Designing a helical minibinder against PemK

The site considered here on the growth inhibitor PemK, from Bacteroidota, poses a mixed chemical problem. Nonpolar side chains lie among charged residues and exposed backbone groups, and a binder that covers them must compensate for the water it strips from the polar ones. Our starting point is an 88-residue minibinder that meets this surface with its second helix. Nothing here is measured: structures and binding outcomes alike are computed predictions.

Target sequence: MHPRQQSLLHLPISQRDIVEVPFNLPQGVMNHPAIVLSVTEAIEQEEAFIAVMLTTDDTEDQYSFEIRKGMLNKDMPKKCQARLHLISFFKASQIIPNSNLNYQIRHDRFKDLIKRINQVTFGIE

Starting binder: SLPPNEKEKELLRQIKELIKQIQEKKQELDELKQELANAGGGSDEEKEELREEIEEAKDEKHDLIQQAFDLRARFMESRREREIEAQQ

The two are predicted to dock like this:
């Protein structure tokens, strides 16, 4: 089911939104919240996006981006971090149906996130 | 940084092959969209067949891109694990 009528049944997805999506990990497919990285226009045109995984795991390494109080439009119930090396591509149809994600990372903190992703992906220049 | 091990080399090879397939699918998609744009005098059946082909090609392209990103994540996780071991 794909026609234009089907897309009107989904909540709009924008850059910086937090959505729950199925990551294909070595141990299997696991659902995680994720921060949408794609620009909103591309999401609307492709009905797909890339996103970086969030987790409540407290591992601290060079791939950790802590989500601190005040970084989101409202605080999440548990402390979490973005895993900067765990970025994947998703179709909008793969967003978990009972998503109640009205969370969005603030624009200024999103810029910090992108800078860190670029550093770990391309190295320090 | 560490040179890639055999697992990582295979992941990179698979990613390279997927990138080639993505490029081929993008070319196919561009050609189909051009054909639809040029079909102003074509029958409704002809245009609808082109739209269906375009949707199929788009879905296939998305599946390939997703596979490539998933392999990239596996590659990066392998790198992270080896970096931790090297620092012990």
């Amino acid at each position: 089911m794909h026609p234009r009528q089907q897309s009107l049944l989904h909540l709009p997805i924008s850059q910086r939104d937090i959505v729950e999506v199925p990551f294909n990990l070595p141990q299997g497919v696991m659902n995680h919240p994720a921060i949408v990285l794609s620009v909103t226009e591309a999401i609307e045109q492709e009905e797909a996006f890339i996103a970086v995984m969030l987790t409540t795991d407290d591992t601290e390494d060079q791939y950790s981006f802590e989500i601190r109080k005040g970084m989101l439009n409202k605080d999440m119930p548990k402390k979490c971090q973005a895993r900067l090396h765990l970025i994947s591509f998703f179709k909008a149809s793969q967003i978990i149906p009972n998503s109640n994600l009205n969370y969005q990372i603030r624009h200024d903190r999103f810029k910090d996130l992108i800078k860190r992703i670029n550093q770990v992906t391309f190295g320090i220049e | 940084s560490l040179p890639p091990n055999e697992k990582e080399k295979e992941l990179l090879r698979q990613i390279k092959e997927l990138i080639k397939q993505i490029q081929e699918k993008k070319q196919e998609l561009d050609e189909l969209k051009q054909e639809l744009a040029n079909a102003g005098g074509g029958s409704d059946e002809e245009k609808e067949e082109l739209r269906e082909e375009i949707e199929e090609a788009k879905d296939e392209k998305h599946d390939l891109i997703q596979q490539a990103f998933d392999l990239r994540a596996r590659f990066m996780e392998s790198r992270r694990e080896r970096e931790i071991e090297a620092q012990q």

Every change is to the binder, and each variant is made from, and compared with, the best design so far.

1. Does K61L tighten or loosen the modelled complex? Result: It loosens the modelled complex greatly, so the starting design stays. Lys61, on the binder's second helix, forms a salt bridge with target Glu46, whereas leucine finds no lasting partner. Binder Arg80 also stops resting against target His85. A plausible reading is that a positive charge suits this acidic neighbourhood much better than a hydrocarbon does.

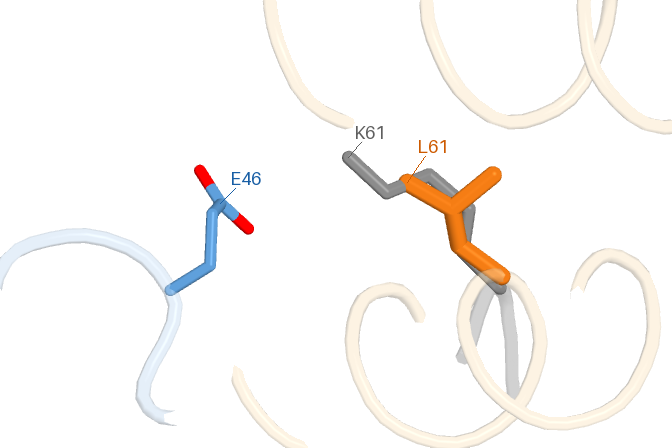
K61L near target Glu46, with the old side chain in gray, the new one in orange and the target in blue. Throughout, dashed lines are the polar contacts of just the one model drawn; the text counts only contacts that most of the models share.

2. Does E55Y favour or disfavour binding? Result: It favours predicted binding and is carried forward. Glu55, on the binder's second helix, has no regular contact with the target, but tyrosine lies against target Arg4. Aromatic rings are good partners for arginine's flat, charged end. The benefit may also come from around target Lys91, which gains a salt bridge with binder Asp59 and packing from binder His62.

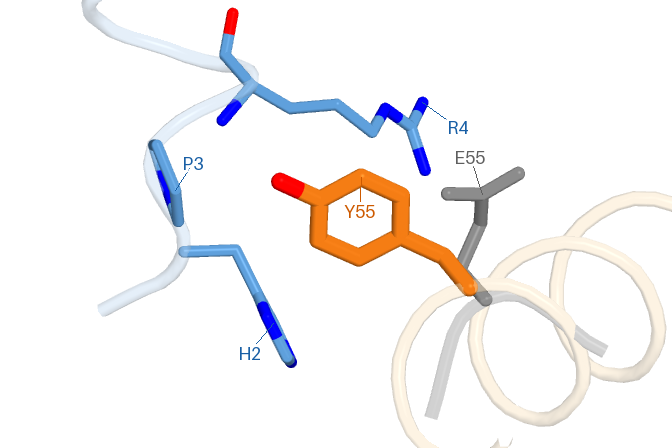
E55Y beside target His2, Pro3 and Arg4.

3. Does A73T raise binding? Result: It does in the model, and the change is kept. Binder Ala73 only grazes target His85, Leu86 and Ile87. Threonine's contacts are also light, spanning target Asn24, Leu25, Pro26, Leu86 and Ile87. Around it, binder Asp70 gains a hydrogen bond to target Asn24, binder Arg72 gains one to the backbone of target His85, and binder Glu77 settles against target Leu86. The slightly larger residue may help by seating its neighbours better.

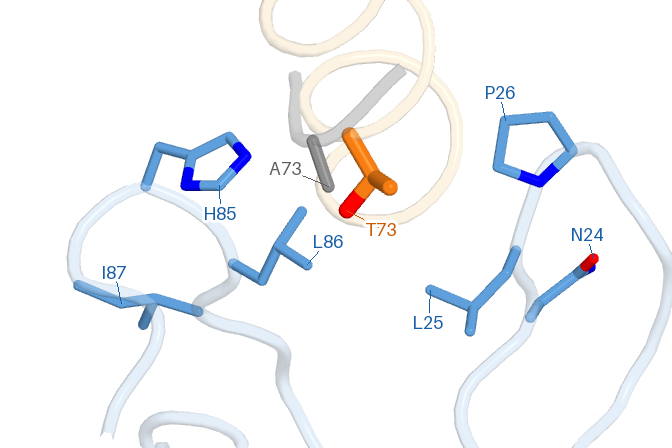
A73T with target Asn24 to Pro26 and His85 to Ile87.

4. How would R80Y change the binder's engagement with the target? Result: It sharply weakens predicted engagement and is dropped. Arg80, late in the binder's second helix, forms a salt bridge with target Asp61 and leans on target Tyr63 and His85. Tyrosine hydrogen-bonds to that aspartate and packs against it and Tyr63, but loses the charge pairing and the His85 contact. Those apparently matter more than relieving any repulsion from nearby target Arg83.

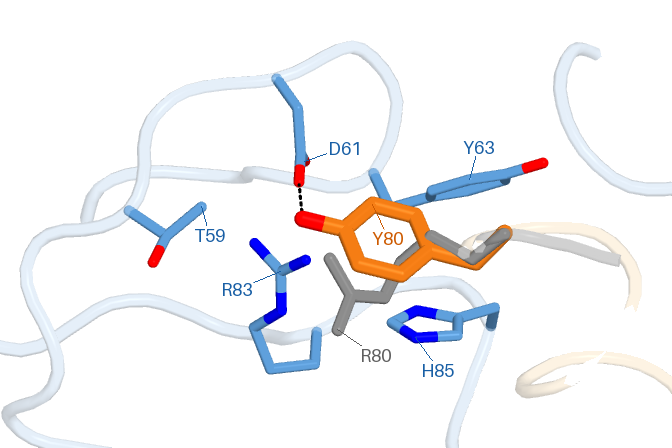
R80Y among target Asp61, Tyr63, Arg83 and His85.

5. Is the F69Y variant likely to gain or lose affinity? Result: It is predicted to lose a great deal, and phenylalanine stays. Binder Phe69 sits mid-interface, on a largely nonpolar patch made of target Ile50, Ile87, Ser88 and Phe89. The variant cannot be placed reliably on the target, so its contacts are unknown. The added hydroxyl may crowd the patch or be buried without a partner.

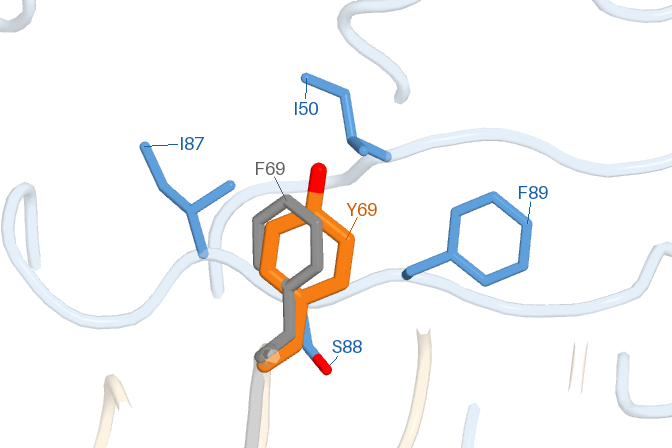
F69Y laid onto the earlier design's pose, with target Ile50, Ile87, Ser88 and Phe89.

6. Would N38D hurt the binder's grip on the target? Result: No, predicted binding holds about steady, and the best design so far is retained. Position 38 is on the binder's first helix, where neither asparagine nor aspartate keeps in touch with the target. The new negative charge seems to have little to attract or repel.

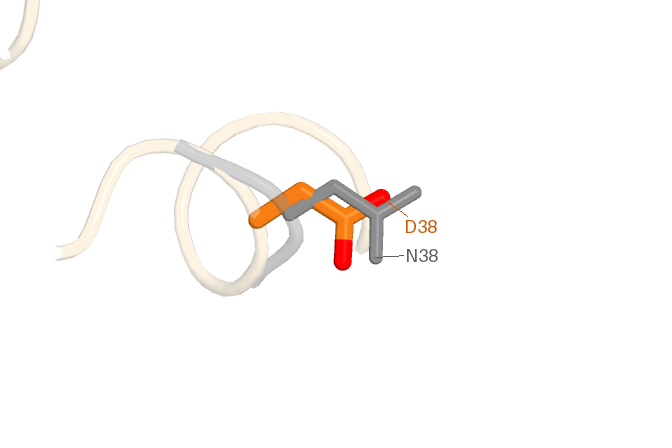
N38D, with no target residue close enough to draw.

7. Do E52D, K61E and F69A together tighten or loosen the modelled complex? Result: They loosen it severely in the model, and none is kept. Beforehand, binder Glu52 just brushes target Met1 and His2, binder Lys61 pairs with target Glu46, and binder Phe69 covers the nonpolar patch. Afterwards, no dependable binding arrangement emerges. Alanine probably leaves the patch uncovered, and the new glutamate could repel target Glu46, but the loss cannot be assigned to any one change.

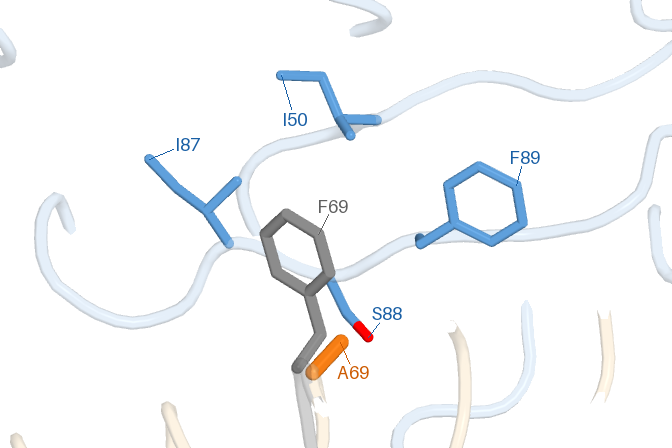
F69A laid onto the earlier design's pose, with target Ile50, Ile87, Ser88 and Phe89.

8. Does combining K58R, K61R and R74W favour or disfavour binding? Result: It favours predicted binding, and all three are carried forward. Binder Arg58 keeps lysine's hydrogen bond to the backbone of target Gln45, and trades packing against target Glu46 for a salt bridge with Glu47. Binder Arg61 stays positive but loses the bridge to target Glu46, so that pairing appears dispensable here. Where binder Arg74 hydrogen-bonds to target Asn24 and touches Pro26, tryptophan bonds to the Asn24 backbone and covers both Leu25 and Pro26, a natural fit for a broad ring with an NH group. Binder Glu83 loses its hydrogen bond to target Tyr63. No single change can be given the credit.

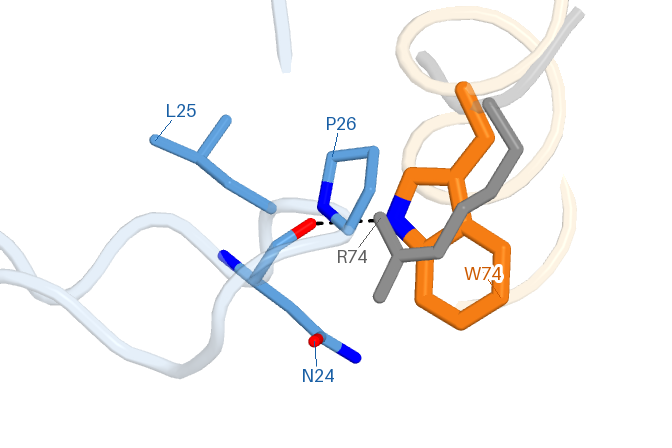
R74W beside target Asn24, Leu25 and Pro26.

9. Do I65L, Q66I and W74K together raise binding? Result: They don't; they lower predicted binding steeply and are discarded. Binder Ile65 and Gln66 both rest on target Phe89, and the glutamine also hydrogen-bonds to that residue's backbone and to target Gln94. Isoleucine's side chain cannot make such bonds, and lysine lacks the ring that binder Trp74 lays over target Leu25 and Pro26. Either could contribute, but the variant's placement is too uncertain to tell.

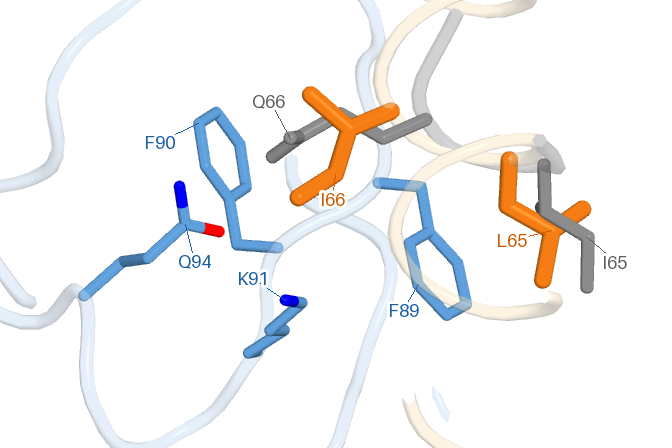
Q66I and I65L laid onto the earlier design's pose, with target Phe89, Phe90, Lys91 and Gln94.

10. How would Q87K change engagement with the target? Result: It leaves modelled engagement essentially unchanged and is not adopted. Binder Gln87 lies at the far tip of the second helix. Neither it nor lysine holds a target contact, which probably explains why the added charge makes little difference.

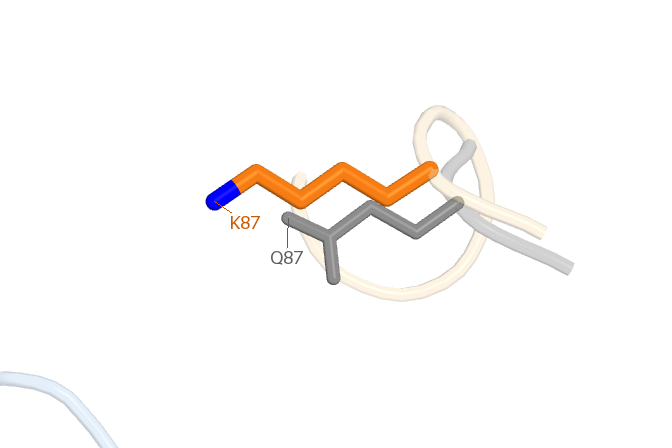
Q87K, with no target residue within drawing range.

11. Is a variant with K33R, W74K and R80Y likely to gain or lose affinity? Result: It is predicted to lose affinity and is set aside. Arg33, on the binder's first helix, comes just within reach of target Glu46. Binder Lys74 gives up tryptophan's hold on target Asn24, Leu25 and Pro26. Binder Tyr80 again swaps the salt bridge with target Asp61 for a hydrogen bond and leaves target His85. Binder His62, Gln66 and Asp70 lose contacts too. R80Y is harmful alone and probably contributes, while the share of W74K is unresolved.

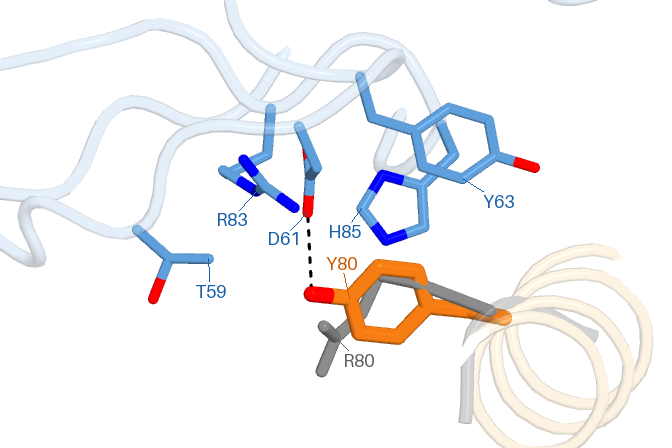
R80Y with target Thr59, Asp61, Tyr63, Arg83 and His85.

12. Would K33R alone hurt the binder's grip? Result: No, binding is expected to hold steady, and the change is not kept. Neither lysine nor arginine at this first-helix position makes a persistent target contact here. That points to the other two changes as the likelier source of the previous variant's loss.

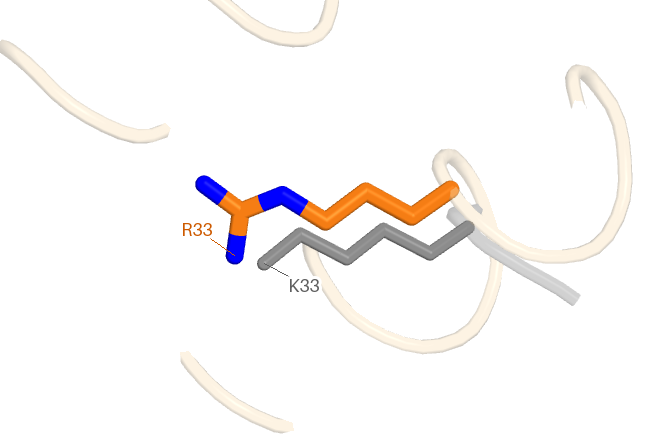
K33R, with no target residue near enough to show.

13. Does L36Y tighten or loosen the modelled complex? Result: Neither; the modelled complex is about as tight as before, and leucine stays. Position 36, on the binder's first helix, has no settled target partner with either side chain. Elsewhere, the intermittent contact between binder Tyr55 and target Arg4 reappears, while binder His62 stops packing against target Glu46, with no clear net effect.

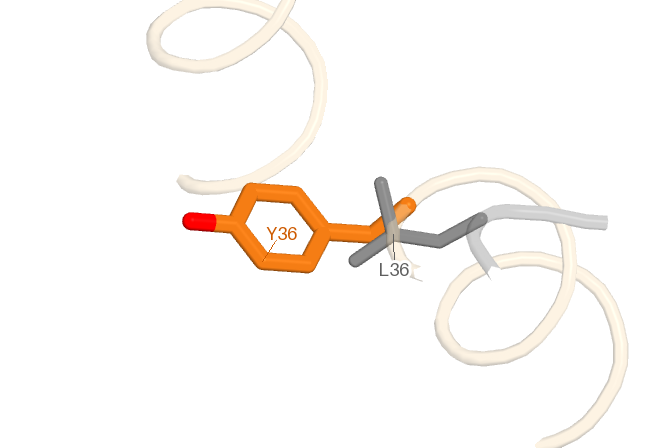
L36Y, with no target residue close enough to draw.

14. Does Q66N favour or disfavour binding? Result: It disfavours predicted binding, so glutamine stays. Asparagine offers the same amide on a chain one carbon shorter. It preserves binder Gln66's hydrogen bond to the backbone of target Phe89, but loses the packing on that residue and the bond to target Gln94. Binder Asp70 also loses its hydrogen bond to target Ser88. Reach seems to matter here as well as polarity.

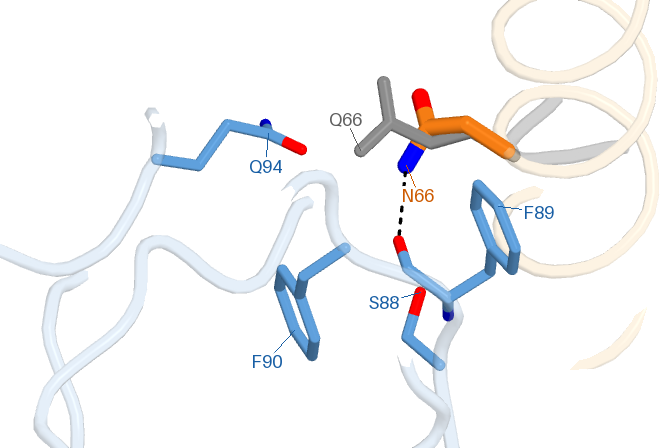
Q66N beside target Ser88, Phe89, Phe90 and Gln94.

15. Does F69M raise binding? Result: It doesn't; predicted binding is about flat, and phenylalanine is retained. Methionine still lies against target Ile87, Ser88 and Phe89, though no longer against Ile50. Set beside the tyrosine and alanine variants, this suggests that the central patch calls for nonpolar bulk, which need not be aromatic.

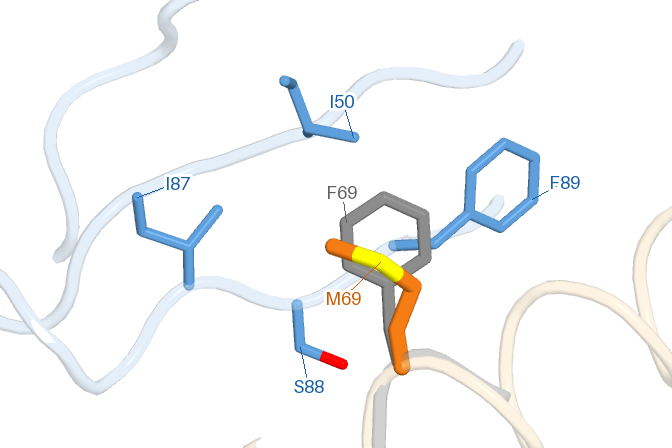
F69M with target Ile50, Ile87, Ser88 and Phe89.

16. How would K9A change engagement with the target? Result: It leaves computed engagement much the same and is not carried forward. Lys9 sits early in the binder's first helix without a stable target contact, and alanine makes none either. Binder His62 again loses its packing against target Glu46, apparently at little cost.

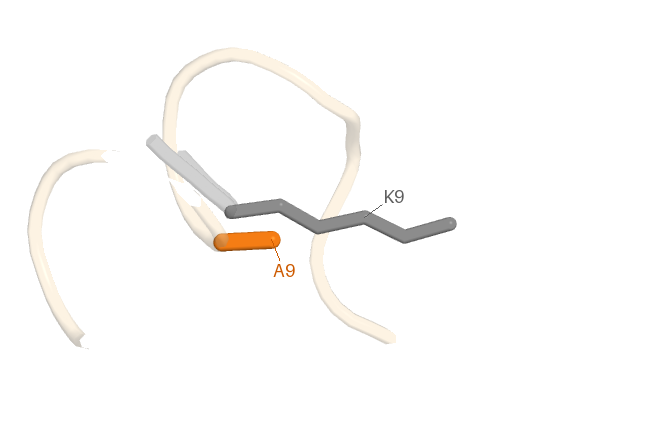
K9A, with no target residue within drawing range.

17. Is a variant with K33R, L36Y and I65L likely to gain or lose affinity? Result: Likely neither; predicted affinity holds, and none of the changes is adopted. Binder Arg33 now forms a salt bridge with target Glu46, binder Tyr36 remains unpartnered, and binder Leu65 rests on target Phe89 as isoleucine does. Binder Arg58 and His62 add packing against target Glu46 and Ala48, respectively. The contacts do not explain why these additions bring no gain.

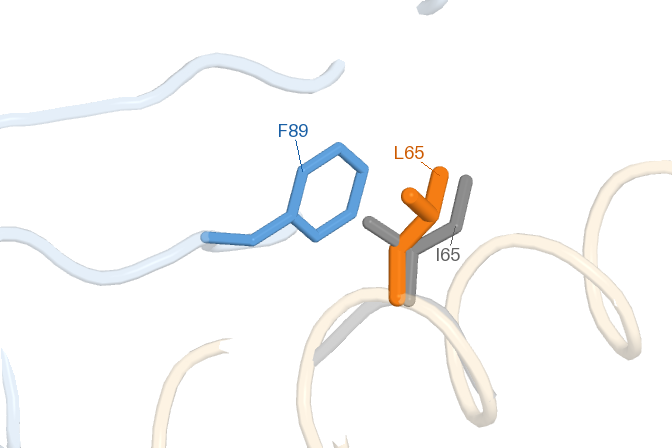
I65L beside target Phe89.

The best design overall is variant 8, which carries E55Y, K58R, K61R, A73T and R74W. It is predicted to bind far better than the start, and its interface is modelled with confidence.

Final binder: SLPPNEKEKELLRQIKELIKQIQEKKQELDELKQELANAGGGSDEEKEELREEIYEARDERHDLIQQAFDLRTWFMESRREREIEAQQ

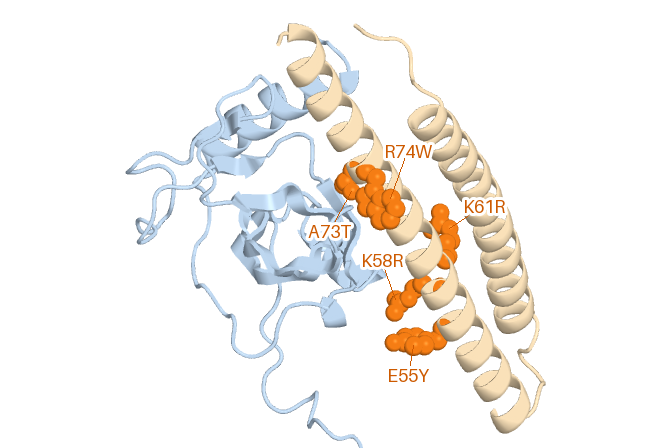
The whole final complex, with the target in pale blue, the binder in pale orange and side chains that differ from the start as orange spheres.

So what does PemK want from a binder? The predictions favour a long helix with a nonpolar centre. Binder position 69 suits phenylalanine or methionine against target Ile87, Ser88 and Phe89. Position 65 suits isoleucine, with leucine tolerated in one combination. Beside them, binder Gln66 has the length to link the backbone of target Phe89 with target Gln94.

Around that centre, the predictions favour complementary charges: binder Arg80 against target Asp61, binder Asp59 and Asp63 against target Lys91, and positive residues at binder positions 58 and 61 near target Glu46 and Glu47. They also favour tyrosine at binder position 55 and threonine at 73. Binder Trp74 fits over target Leu25 and Pro26, though its benefit is seen only together with K58R and K61R.

The changes to avoid, by these predictions, are tyrosine at binder position 69 or 80, leucine at 61 and a shorter amide at 66. Alanine at 69, glutamate at 61, isoleucine at 66 and lysine at 74 are suspect, but appear only in combinations. The changes tried on the first helix and at the binder's far tip offer little, so the positions that deserve attention lie along the target-facing side of the second helix.